Scientist: The target is the transcriptional regulatory protein DesR: MIRVLLADDQALVRGALASMLRIEPDIDVVAEVGSGTEVLDAAKRTSPDIALLDVQMPGLDGLAVAAQLRHALPDCRAVICTTFSRPGYLSRAMSAGAAGYVVKDSPPEQLVNAIRRVHSGLRFIDPALAAESLANGASPLTDREADVLRATADGGTVADIAKIVGLTEGTVRNHLSSAIGKTQARTRAEAARLAETNGWL

The starting minibinder is: SDKAFVRREAKRILRKARRGFRDPNELVREVNRDIRYLSRRLPRNPELLKSAIGYAIFFYMTRLEIMEREAA

The two are predicted to dock like this:
């Protein structure tokens, strides 16, 4: 039996996923949660083999949850199942420790294959997303450049951003200048938007 | 088999959902149409019917989320 925890903030979708997976004789849905902040505690209680995670959830997003699970419960393998098909998300999901990545509007057998292959110790990546990720390349941004651009989305001055990310204003300016150049943007707002559209944030 | 039918219908519904909907009312009508169809075709297998309805709800709601994101 492959023990699966489902995390998706839409209750109807989460229930539908559970009903879908029950057709498979080797899969057992042992927990369902509606927010990223509930995943770790539920996983500690139910000891799932697989955490099936949506990316967009209140509290912690699915990539942040995958990173938590890798650190705290390494025997629980994360599979991302999401509507996000942005090119950079595959690289970020792999870096966070996800073992699988499936887009929700994939053929129905893709999700079941992802669960079974990841449970057997393999990785599963949607072939279309793998090809698209190679074509568009990995994020050109360093982790600090991405942090600074995320803080730009909140608005404010360089001083505001520096406080948010815990850096000096001079260092923030350097990261902004580098990020603007790497995204070929004209402004920090454009750089943040381009990075978000490409899934680098 | 009934499982093979459910898997084939999941693929058909996915393709229909990918075409999109003009509005949420059209989506609701298509969901209800597929539920009635699936109910007629799986009259003696309530657990597989639940799974088939699960696929329908999942793909239609996924398409609605994509459309809402694209409109934002």
């Amino acid at each position: 039996m492959i023990r699966v925890l489902l995390a998706d903030d839409q209750a109807l979708v989460r229930g539908a996923l559970a009903s879908m997976l029950r057709i498979e004789p080797d899969i057992d849905v042992v927990a369902e949660v509606g927010s990223g902040t509930e995943v770790l505690d539920a996983a500690k209680r139910t000891s799932p083999d697989i955490a099936l995670l949506d990316v967009q959830m209140p509290g912690l997003d699915g990539l942040a949850v995958a990173a938590q699970l890798r650190h705290a419960l390494p025997d629980c393998r994360a599979v991302i199942c999401t509507t996000f098909s942005r090119p950079g998300y595959l690289s970020r999901a792999m870096s966070a420790g996800a073992a699988g990545y499936v887009v929700k509007d994939s053929p129905p057998e893709q999700l079941v294959n992802a669960i079974r292959r990841v449970h057997s110790g393999l990785r599963f990546i949607d072939p279309a997303l793998a090809a698209e990720s190679l074509a568009n390349g990995a994020s050109p941004l360093t982790d600090r450049e991405a942090d600074v651009l995320r803080a730009t989305a909140d608005g404010g001055t360089v001083a505001d951003i520096a406080k948010i990310v815990g850096l000096t204003e001079g260092t923030v300016r350097n990261h902004l200048s580098s990020a603007i150049g790497k995204t070929q943007a004209r402004t920090r707002a454009e750089a943040a938007r381009l990075a978000e559209t490409n899934g680098w944030l | 088999s009934d499982k093979a039918f459910v898997r084939r219908e999941a693929k058909r519904i996915l393709r229909k959902a990918r075409r999109g909907f003009r509005d949420p009312n059209e989506l609701v009508r298509e969901v209800n149409r597929d539920i009635r169809y699936l109910s007629r075709r799986l009259p003696r297998n309530p657990e597989l019917l639940k799974s088939a309805i699960g696929y329908a709800i999942f793909f239609y709601m996924t398409r609605l989320e994509i459309m809402e994101r694209e409109a934002a």

Colleague: All structures and binding effects here are computed estimates that experiments would have to confirm.

Scientist: What does F58Y do, in the binder's helix 3?

Colleague: It scores below the starting design. Both rings contact the target's V13, L17, M20 and K104, and tyrosine adds a hydrogen bond to the K104 backbone. That bond probably fails to repay the cost of putting a hydroxyl in a largely nonpolar site.

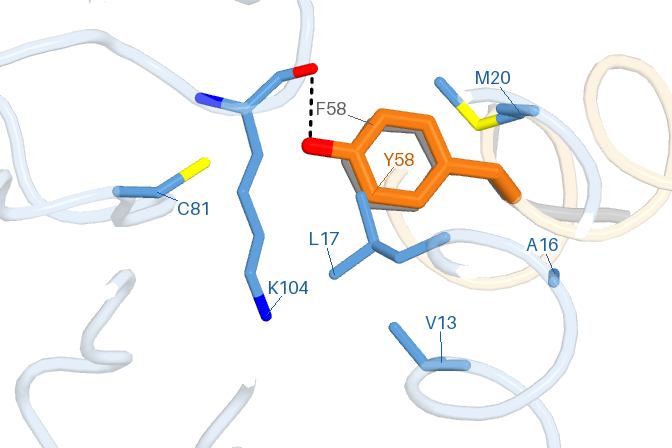
Binder substitution F58Y, with the old side chain gray, the new one orange, and target residues including V13, L17, M20 and K104 blue. Dashes in these pictures mark polar contacts in a single prediction; some don't hold up in repeat predictions, and the text doesn't count them.

Scientist: And K11T, in helix 1?

Colleague: Predicted binding is about the same, so K11 stays. Lysine lies against the target's P108 and forms a salt bridge with E109, while threonine only grazes P108. The bridge appears dispensable.

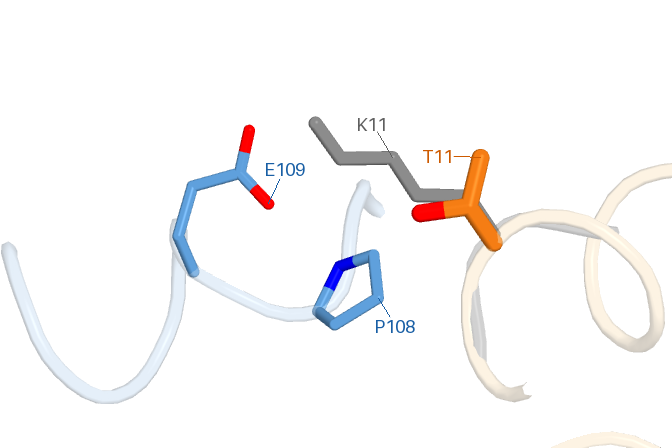
K11T beside target residues P108 and E109.

Scientist: What about R69H, near the end of helix 3?

Colleague: It is expected to help and becomes the running best. Histidine gives up arginine's hydrogen bonds to the target's Q56 and T83 but stays against F84. The binder's E65 now bonds to T83 and reaches F84, so a shorter residue at 69 may let its neighbour settle in.

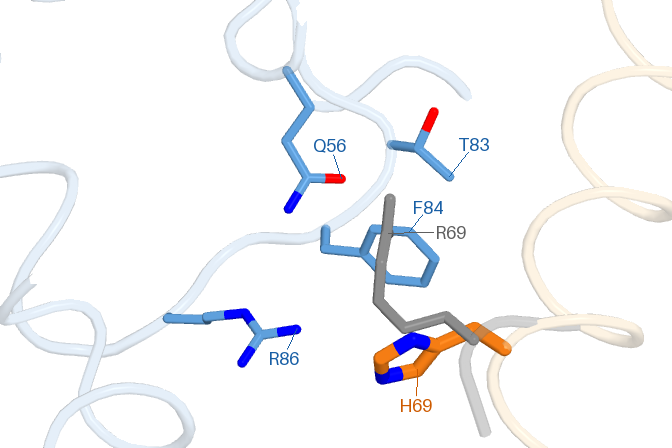
R69H with target residues Q56, T83, F84 and R86.

Scientist: How does P43A+S51A fare, in a loop and helix 3 respectively?

Colleague: This candidate scores above the running best, and both substitutions carry forward. Position 43 has no lasting target contact before or after. Position 51 trades a hydrogen bond to the target's S19 backbone for nonpolar contact with I23. The binder's K3 gains a bond to the I23 backbone, while its V6 leaves I23. A methyl group plausibly suits that surface, but neither substitution can be credited alone.

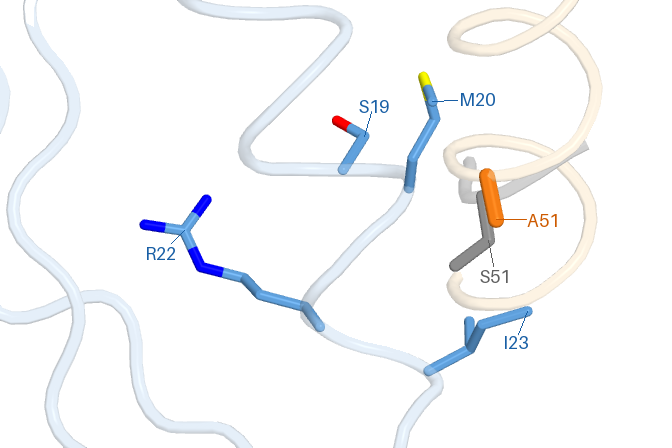
S51A among target residues S19, M20, R22 and I23.

Scientist: And A51Y at that same position?

Colleague: Predicted binding is far weaker. Alanine rests against the target's I23, whereas with tyrosine the binder cannot be placed reliably. There may be too little room for a ring.

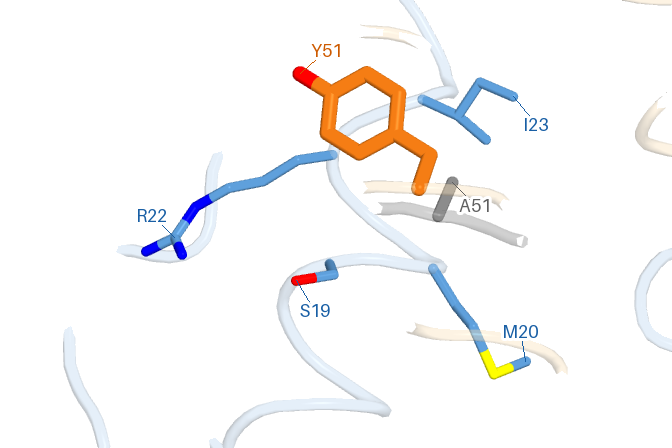
A51Y with target residues S19, M20, R22 and I23.

Scientist: What happens with L14Y, in helix 1?

Colleague: The predicted effect is positive, and Y14 joins the running best. Leucine touches the target's D105, while tyrosine lies along S106, P107 and P108. Aromatic rings often stack well on prolines, which could explain the gain.

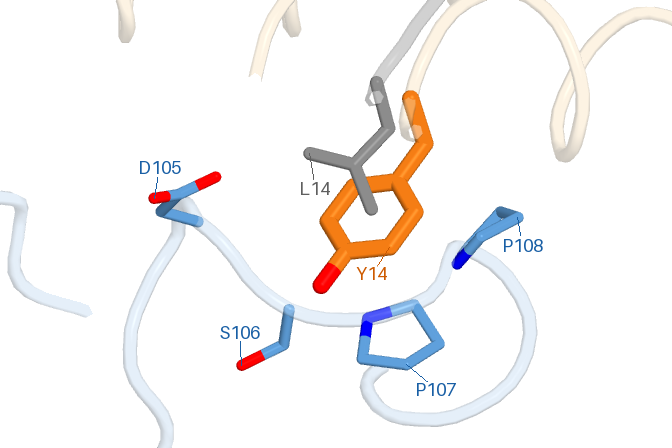
L14Y beside target residues D105, S106, P107 and P108.

Scientist: How about Y55L, in helix 3?

Colleague: It scores far below the running best. Tyrosine spans the target's M20 and P108, while leucine meets M20 and I23. Despite new contacts farther along helix 3, the binder's K3 and L48 lose their links to I23, and its K11 leaves P108. The ring's reach toward that proline seems to help seat the binder.

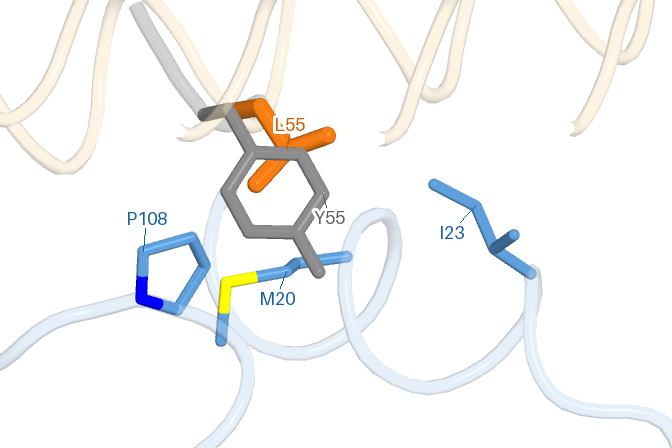
Y55L with target residues M20, I23 and P108.

Scientist: What does L48E do, earlier in that helix?

Colleague: The predicted effect is neutral, so L48 remains. Glutamate still leans on the target's I23, presumably through its methylene groups. The binder's V6 regains contact with I23, while its K3 loses the backbone bond.

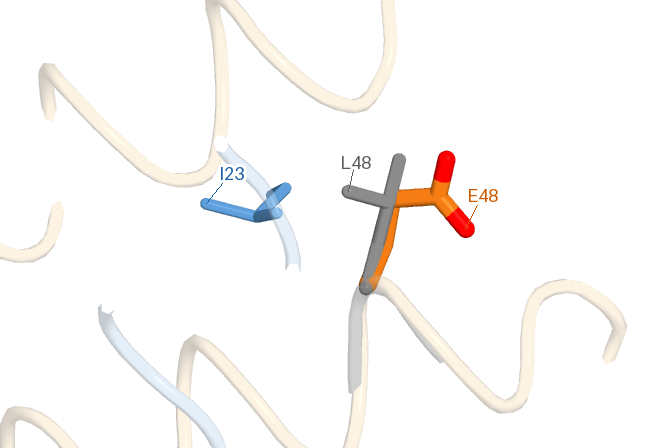
L48E next to target residue I23.

Scientist: And A51E+F58D, both in helix 3?

Colleague: The pair is predicted to impair binding severely. A51 touches the target's I23 and F58 sits among V13, L17, M20 and K104, but the new candidate has no dependable bound arrangement. Burying charge is a likely problem, though this pair cannot show which acid is responsible.

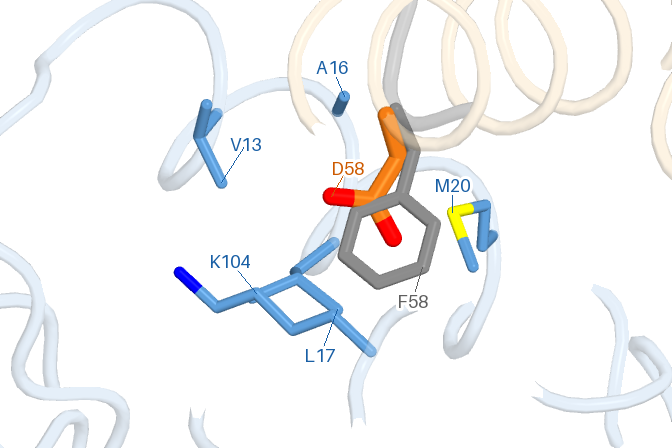
F58D overlaid on the earlier design's pose, with target residues V13, A16, L17, M20 and K104.

Scientist: What about L48F+R63D, in the same helix?

Colleague: It is expected to hurt badly. Phenylalanine keeps leucine's contact with the target's I23, but aspartate loses arginine's salt bridge to D105. The binder's K3 and R18 also lose hydrogen bonds to the target backbone, and its I66 leaves the target's T83. Repulsion from D105 is plausible, although the two effects are not separated.

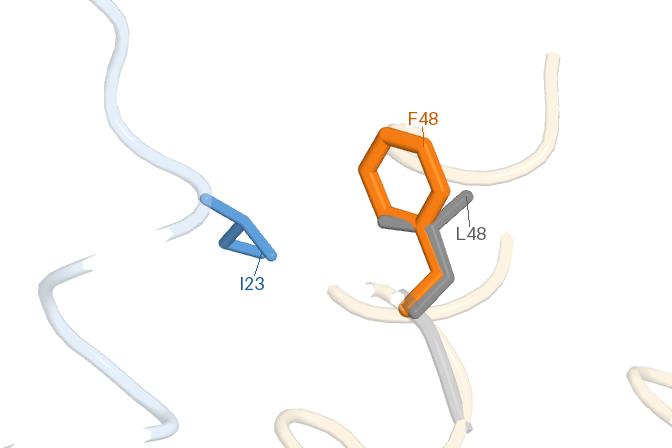
L48F beside target residue I23.

Scientist: How does A10V do, in helix 1?

Colleague: Predicted binding is much weaker. Valine, like alanine, touches the target's P108. Some contacts form elsewhere, but the binder's K3, R7 and K11 lose their respective links to the target's I23, E24 and P108. The added bulk may nudge helix 1 out of place.

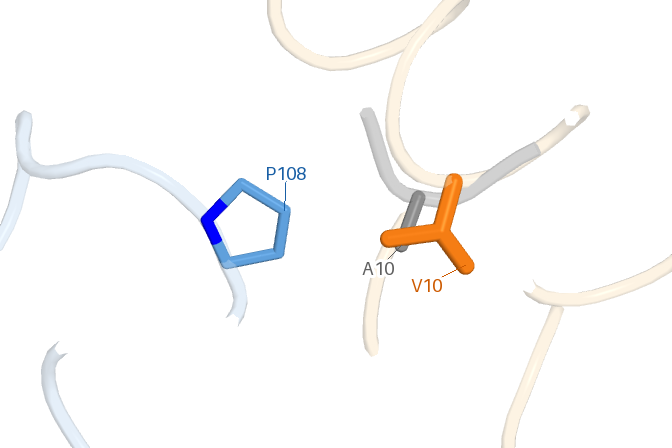
A10V next to target residue P108.

Scientist: And the charge reversal E65K, in helix 3?

Colleague: It scores about level with the running best and is not kept. Lysine loses the hydrogen bond to the target's T83 but still lies against T83 and F84. Covering that surface seems to matter more than charge.

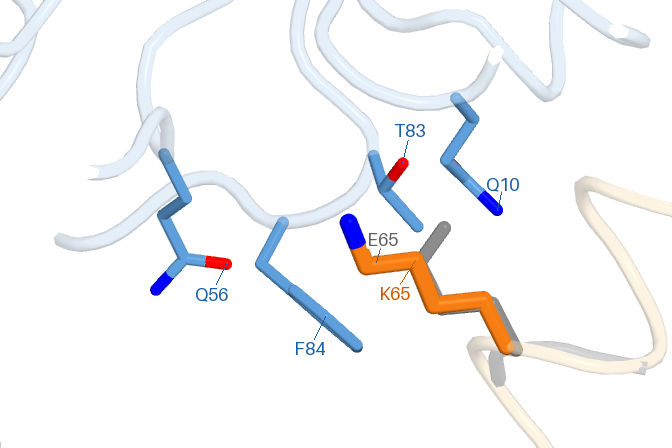
E65K with target residues Q10, Q56, T83 and F84.

Scientist: What about H69E, a turn farther along?

Colleague: Predicted binding hardly changes, and H69 stays. Glutamate preserves contact with the target's F84 and adds a salt bridge to R86. The contacts do not explain why that brings no gain.

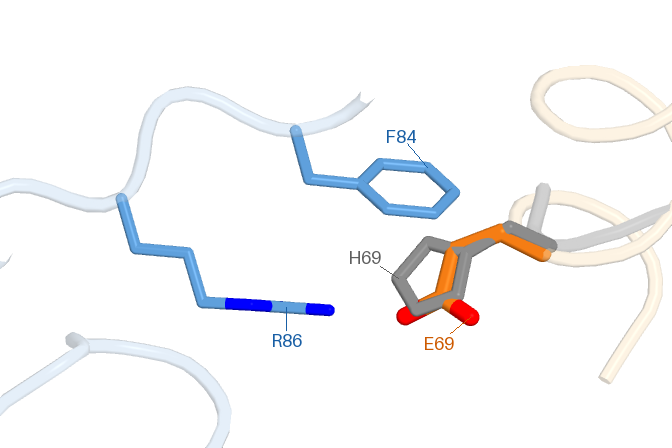
H69E beside target residues F84 and R86.

Scientist: What does F58D do alone?

Colleague: Its predicted effect is strongly negative. Without the ring against the target's V13, L17, M20 and K104, no trustworthy complex emerges, even with A51 intact. Together with F58Y, this suggests that the site disfavors polar groups.

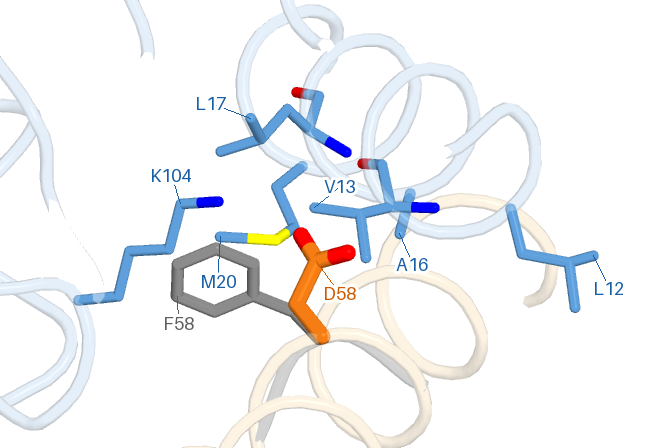
F58D overlaid on the earlier design's pose, with target residues L12, V13, A16, L17, M20 and K104.

Scientist: And A10L+H69Y, in helices 1 and 3?

Colleague: This candidate scores far below the running best. Tyrosine keeps histidine's contact with the target's F84, but leucine only brushes P108, where alanine sits closely. The binder's K3, R7 and K11 lose the same links as with A10V. That points toward crowding at position 10, without clearing H69Y.

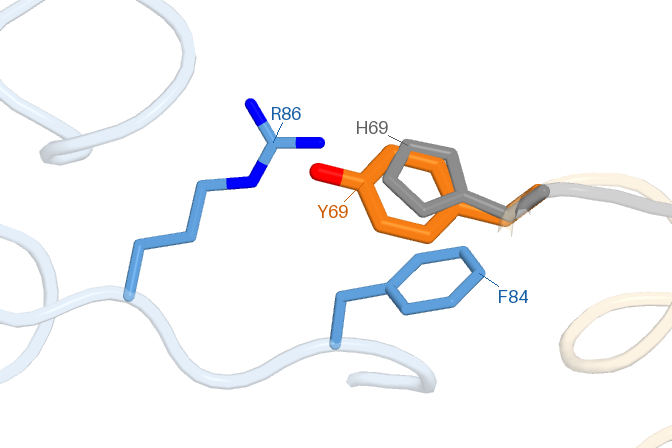
H69Y with target residues F84 and R86.

Scientist: Which design is best overall?

Colleague: L14Y+P43A+S51A+R69H scores far above the start and has a confidently predicted interface. Its sequence is: SDKAFVRREAKRIYRKARRGFRDPNELVREVNRDIRYLSRRLARNPELLKAAIGYAIFFYMTRLEIMEHEAA

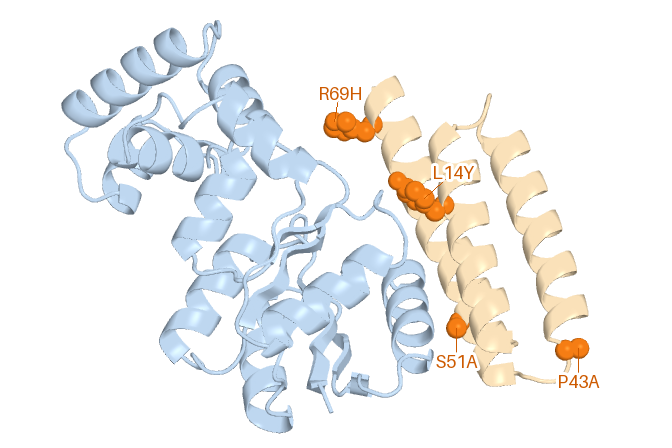
The final complex, with the target pale blue, the binder pale orange, and side chains that differ from the start as orange spheres.

Scientist: So what does DesR want from a binder?

Colleague: The predictions favor a nonpolar centre, with the binder's F58 against the target's V13, L17 and M20, and its Y55 reaching from M20 to P108. They also favor an aromatic ring at binder position 14 along the target's P107 and P108, and small side chains at 10 and 51. Keeping the binder's R63 opposite the target's D105 looks prudent, though that rests on a paired substitution.

Binder positions 48, 65 and 69 appear more tolerant, with histidine or glutamate favored over arginine at 69. The predictions argue against polarity at 58, bulk at 10 or 51, and trading the ring at 55 for leucine.